Target, an ESAT-6-like protein from Actinomycetes: MAHSFDELVEIQRAANQAHNRVEELRDSYGPPASSTWTGEQTETWETAWRAWRDLARDVQTAVTEHAQEQGQSRHEVEEALKKAVRHGYEA

Starting binder: EEEEEEEDEEEEELYEFFFKADEKLEEYGKKNRGSRIYQNLKEFIYFIFSILFSDSKEEREEHFDELIELLERNPNLVEEFFRILLAQ

All structures and binding outcomes here are computer predictions, not measurements.

## Trial 1

Binder D8 (helix 1) hydrogen-bonds to target R74's backbone, while E43 and I45 (helix 2) touch target R26, P32 and W49. What follows from D to E at position 8, E to Q at position 43 and I to V at position 45?

Prediction: The modelled interface holds level, so the starting binder remains the working design. These conservative mutations keep most contacts, though neutral Q43 gives up a salt bridge to target R26.

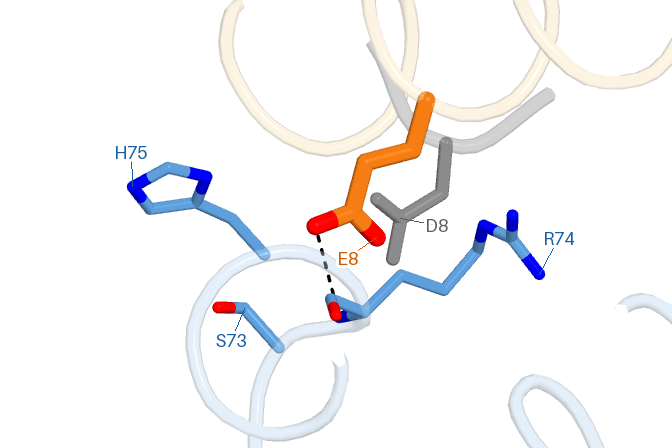
D to E at position 8 beside target S73, R74 and H75, with the old side chain gray, the new orange and the target blue. Each close-up shows one of several predicted models, with close polar atoms joined by dashes; the text follows the consensus of the predictions, so the two can differ.

## Trial 2

Binder loop residue R33 pairs with target E46; in helix 2, F49 meets target W49, W52 and R53, and F53 meets Q60. How do R to E at position 33, F to W at position 49 and F to L at position 53 fare?

Prediction: They come out behind. The salt bridge disappears, binder W49 misses target R53, and L53 shifts to target W52. Charge reversal or altered packing could be responsible.

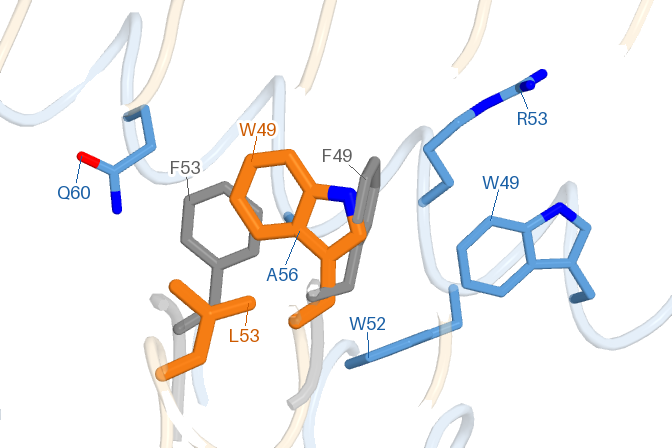
F to W at position 49 and F to L at position 53, with target W49, W52, R53 and Q60.

## Trial 3

Binder E43 pairs with target R26, and Y46 (helix 2) nestles among target V22, E23, R26, W45, W49 and W52. What about E to R at position 43 and Y to H at position 46?

Prediction: The modelled interface deteriorates. Binder R43 hydrogen-bonds to the target's loop backbone but cannot pair with R26, and the smaller H46 covers less surface; either may cost.

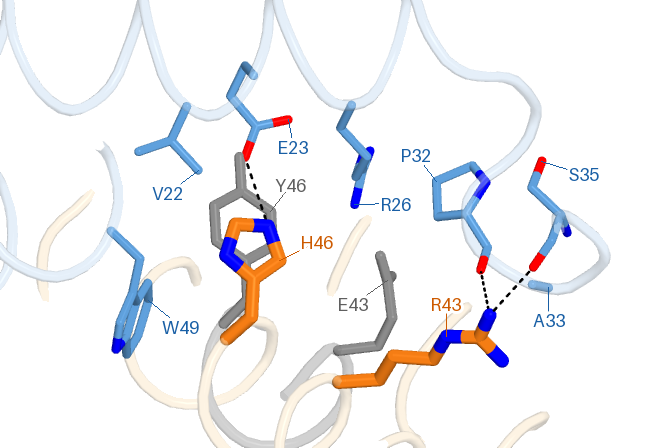
E to R at position 43 and Y to H at position 46, near target E23, R26, P32 and W49.

## Trial 4

Binder R33 holds target E46, and Y46 lies against the target's tryptophans. What do R to N at position 33 and Y to L at position 46 do?

Prediction: Little changes. Binder N33 makes no lasting contact and L46 touches only target R26 and W49, suggesting that neither the bridge nor the ring is essential here.

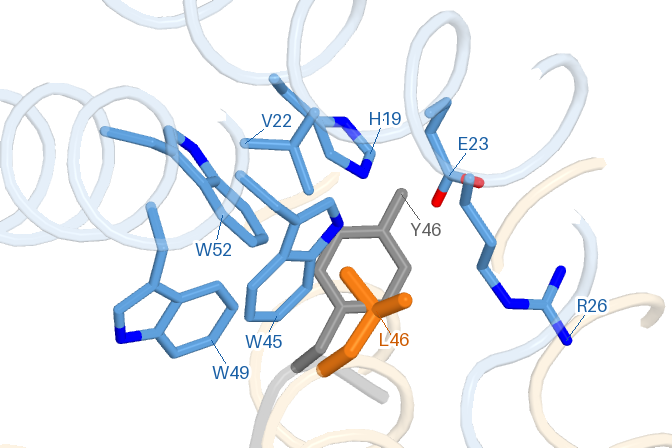
Y to L at position 46, near target R26, W45, W49 and W52.

## Trial 5

Binder D8 bonds to target R74's backbone, and N40 (helix 2) grazes target A33. Do D to S at position 8 and N to A at position 40 matter?

Prediction: It is a draw. Binder S8 still touches target R74 and A40 stays peripheral, so the lost hydrogen bond seems dispensable.

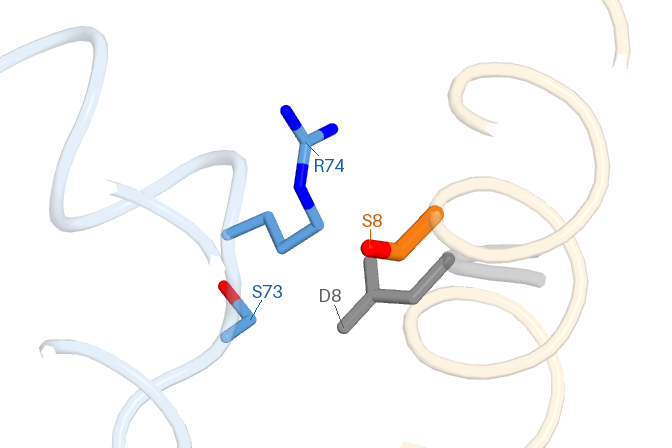
D to S at position 8, beside target S73 and R74.

## Trial 6

Binder E26 (helix 1) bridges target R50 and R53, and K42 (helix 2) leans on target W45. What comes of E to D at position 26 and K to M at position 42?

Prediction: A large predicted gain makes this the working design. Binder D26 keeps both bridges and nestles against target R50, while M42 reaches target P32 and W37. A shorter acid and a flexible nonpolar chain plausibly fit better, though their contributions cannot be separated.

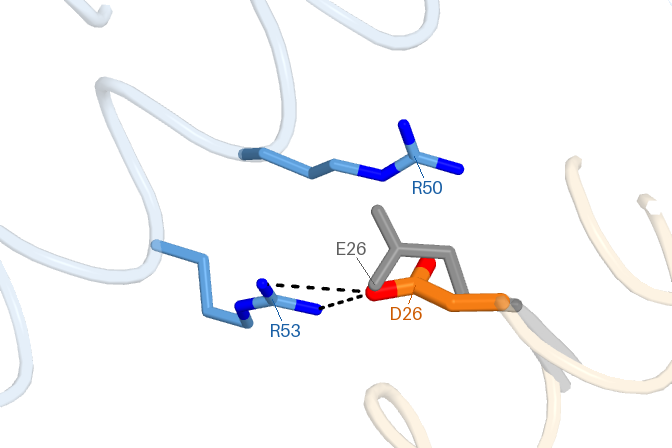
E to D at position 26, with target R50 and R53.

## Trial 7

In helix 1, binder E12 brushes target T64 and D22 bonds to target W49 and R53; Y46 hydrogen-bonds to target E23. What happens with E to D at position 12, D to E at position 22 and Y to F at position 46?

Prediction: The modelled interface deteriorates sharply. Binder F46 lacks the hydroxyl for target E23, yet E22 keeps its partners and D12 gains a bridge to target R74. The contacts do not explain so large a drop.

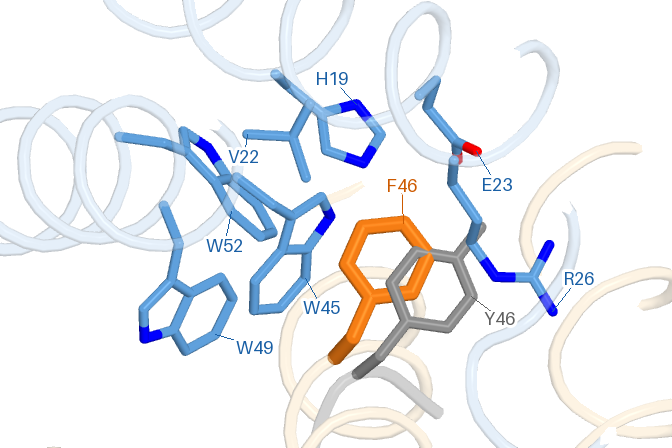
Y to F at position 46, among target E23, R26, W45 and W49.

## Trial 8

Binder F19 (helix 1) covers target R53, A56, R57 and Q60; in helix 2, Y38 and Y46 hydrogen-bond to target E46 and E23 respectively. How do F to M at position 19, Y to H at position 38 and Y to W at position 46 compare?

Prediction: They fall far behind. Binder W46 packs broadly, but both hydrogen bonds vanish and M19 covers less, any of which may contribute.

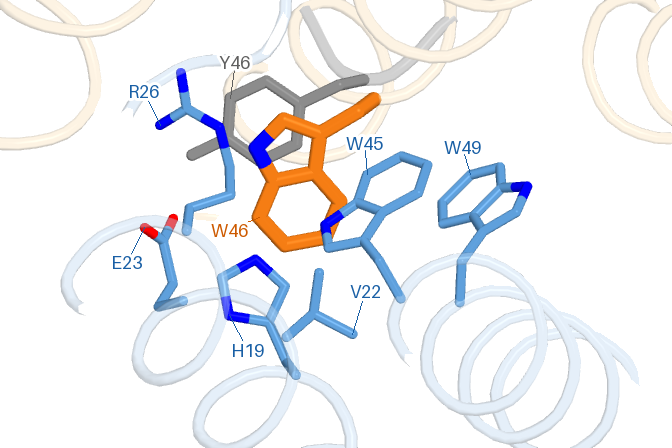
Y to W at position 46, among target H19, E23, W45 and W49.

## Trial 9

Binder Y15 (helix 1) touches target Q60 and R74; in helix 2, R36 has no stable partner and Q39 touches target P32. What results from Y to K at position 15, R to Q at position 36 and Q to K at position 39?

Prediction: The modelled interface improves, and the working design adopts all three. Binder K15 pairs with target E78, while Q36 and K39 hydrogen-bond to the backbone of target A33 and S35 respectively, perhaps steadying that loop.

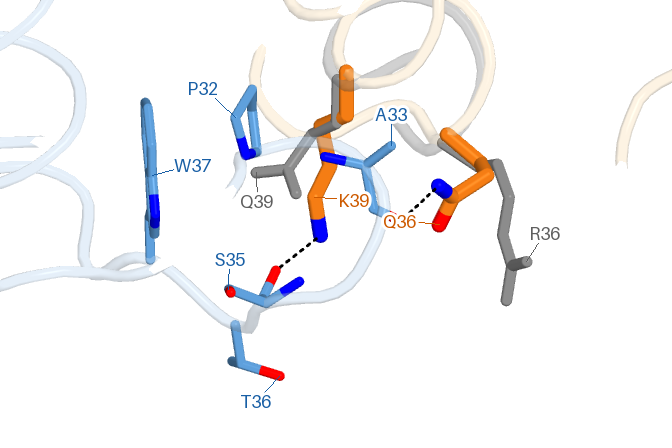
R to Q at position 36 and Q to K at position 39, beside target P32, A33 and S35.

## Trial 10

Binder D22 engages target W49 and R53, while E62 (helix 3) has no regular partner. What about D to S at position 22 and E to K at position 62?

Prediction: The pair is expected to hurt. Binder K62 bridges to target E23, but S22 loses the W49 hydrogen bond and R53 bridge. M42 also leaves target P32 and W37, so the cause is uncertain.

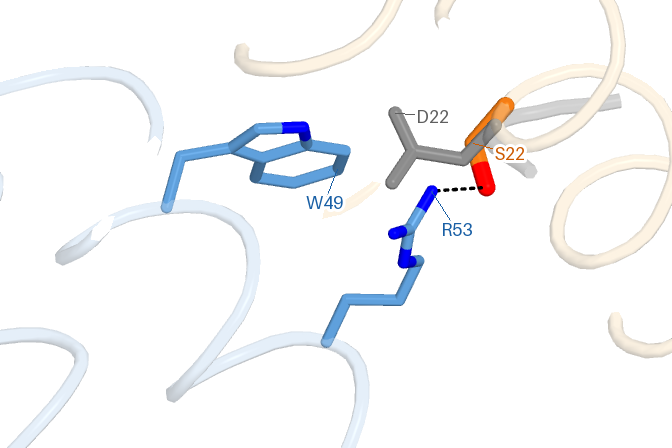
D to S at position 22, with target W49 and R53.

## Trial 11

Binder K15 pairs with target E78, and E43 bonds to target R26 and the A33 backbone. Where do K to R at position 15 and E to L at position 43 lead?

Prediction: The predicted loss is large. Binder R15 only skims target E78, and L43 lies against target P32 and W45 without polar bonds. Losing both anchors together probably matters.

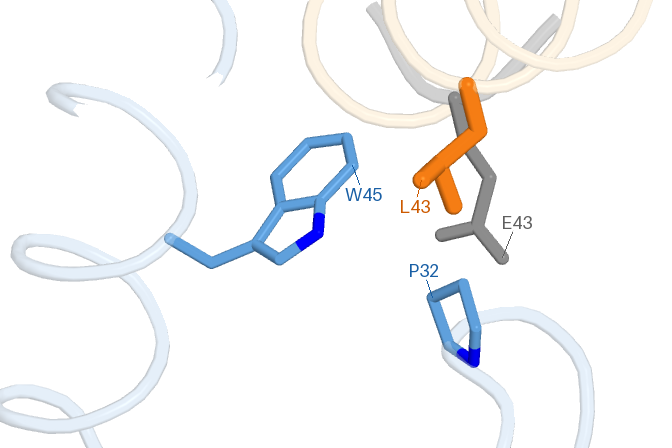
E to L at position 43 near target P32 and W45, with the old binder overlaid on the new pose.

## Trial 12

Binder R33 pairs with target E46, and M42 sits among target P32, W37 and W45. What do R to G at position 33 and M to F at position 42 bring?

Prediction: They are expected to hurt greatly. The bridge goes, and binder F42 leaves the target's loop for W45, E46 and W49. The rigid ring may fit poorly, or glycine may loosen the binder's loop.

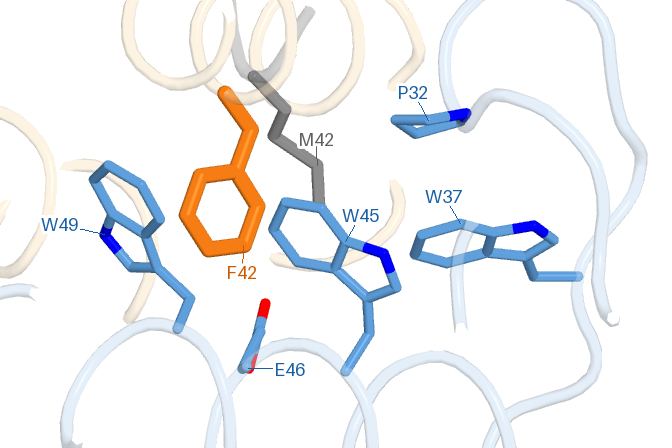
M to F at position 42, with target P32, W37, W45 and W49.

## Trial 13

Binder D22 grips target W49 and R53, and loop residue D55 bridges target K82 and R86. How do D to A at position 22 and D to E at position 55 fare?

Prediction: The modelled interface deteriorates. Binder A22 retains only target R53, and E55 touches target Q12 and K82. Neither forms a salt bridge, a plausible cause.

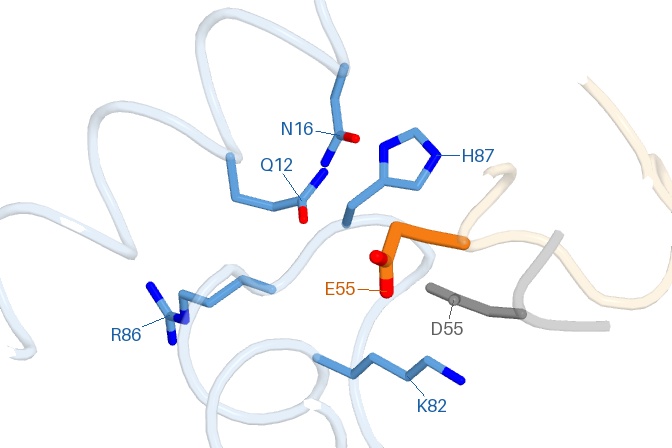
D to E at position 55, near target Q12, K82 and R86.

## Trial 14

Binder Y46 contacts target E23, R26, W45 and W49, while neighboring F47 grazes R26. What follows from Y to A at position 46 and F to E at position 47?

Prediction: This variant comes out behind. Binder E47 pairs with target R26, but A46 reaches only the tryptophans, probably leaving space unfilled.

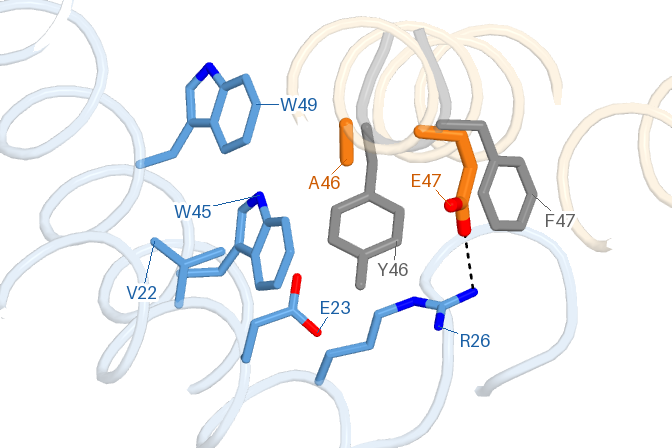
Y to A at position 46 and F to E at position 47, near target R26, W45 and W49.

## Trial 15

Binder D22 pairs with target R53, and Y46 hydrogen-bonds to target E23. What if D to S at position 22 accompanies Y to F at position 46?

Prediction: The modelled interface is about unchanged. Binder S22 hydrogen-bonds to target R53, and F46 packs widely. Both mutations appeared in earlier losses, so their effects seem to depend on context.

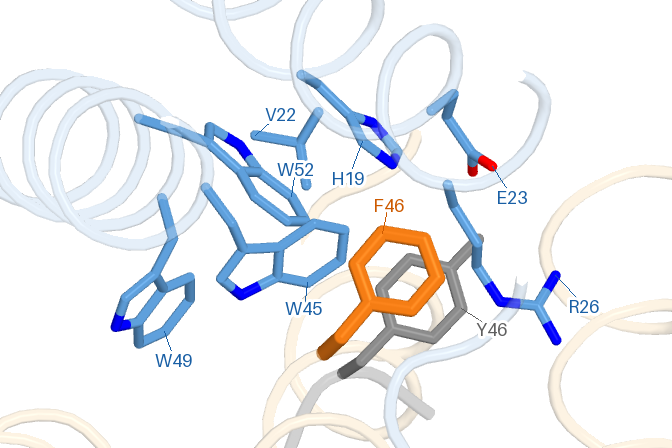
Y to F at position 46, among target V22, R26, W45 and W52.

## Trial 16

Binder I45 touches target W49; L77 and R83 (helix 4) make no lasting target contact. Do I to L at position 45, L to V at position 77 and R to K at position 83 matter?

Prediction: The result is a tie. Binder L45 merely brushes target W49, and the others remain uninvolved, so these mild swaps seem tolerated.

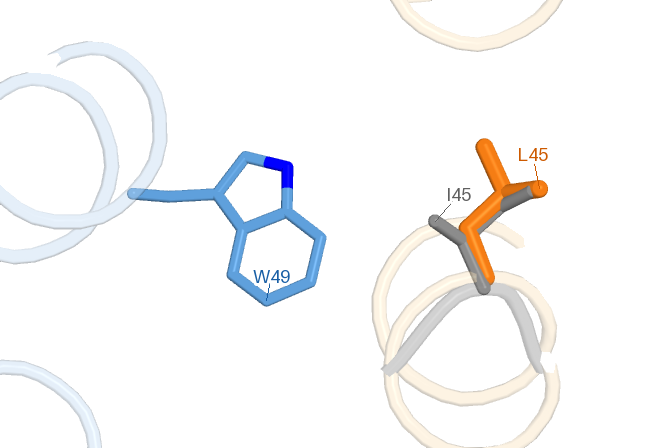
I to L at position 45, beside target W49.

## Trial 17

Binder D8 bonds to target H75's backbone, K39 to S35's, and F53 touches target W52 and A56. What comes of D to L at position 8, K to W at position 39 and F to Y at position 53?

Prediction: There is a predicted loss. Binder L8 packs against target H75, W39 against P32 and W37, and Y53 against W52. Packing apparently fails to replace the two hydrogen bonds.

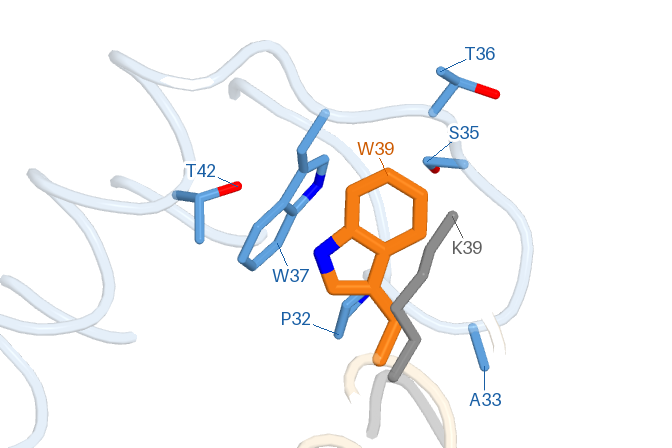
K to W at position 39, near target P32, S35 and W37.

## Trial 18

Binder D8 touches target R74 and H75, and F19 covers target R53, A56 and R57. How do D to Q at position 8 and F to T at position 19 compare?

Prediction: They are expected to hurt. Binder Q8 hydrogen-bonds to target H75 and E78, but K15 loses its bridge and the small T19 misses target A56. Reduced packing may contribute.

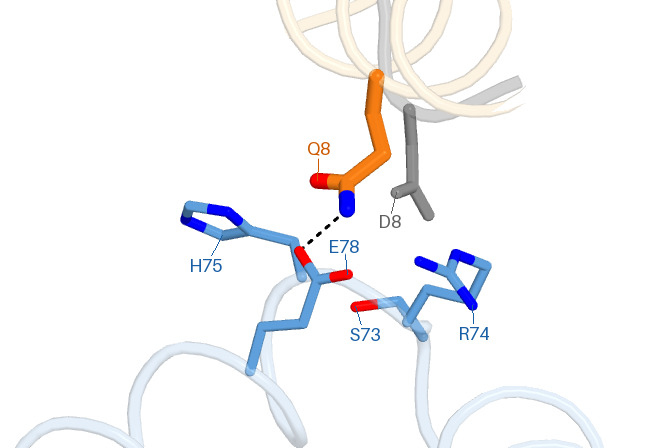
D to Q at position 8, near target R74, H75 and E78.

## What the target wants

The best design, far ahead of the start in the prediction, carries the mutations from trials 6 and 9: EEEEEEEDEEEEELKEFFFKADEKLDEYGKKNRGSQIYKNLMEFIYFIFSILFSDSKEEREEHFDELIELLERNPNLVEEFFRILLAQ

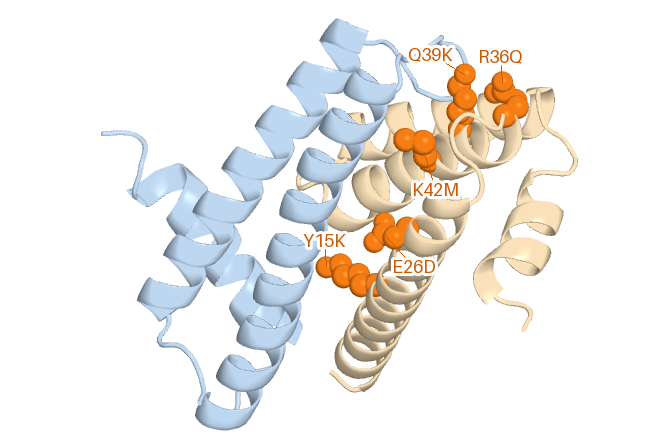
The final complex, with the target pale blue, the binder pale orange and mutated side chains as orange spheres.

The predictions favor nonpolar packing around target W45, W49 and W52, supplied by binder M42, Y46, F49 and F53, with F19 covering target A56. They favor acids at binder positions 22, 26, 43 and 55, facing target R53, R50, R26 and K82/R86 respectively. Binder Q36 and K39 suit the target loop's backbone, and K15 complements target E78.

Mutations always come in groups, so individual preferences are tentative. Binder position 45 tolerates similar aliphatic residues, and position 46 sometimes accepts L or F. The predictions argue against H, W or A at 46, replacing F19, large rings at 39 or 42, and R or L at 43.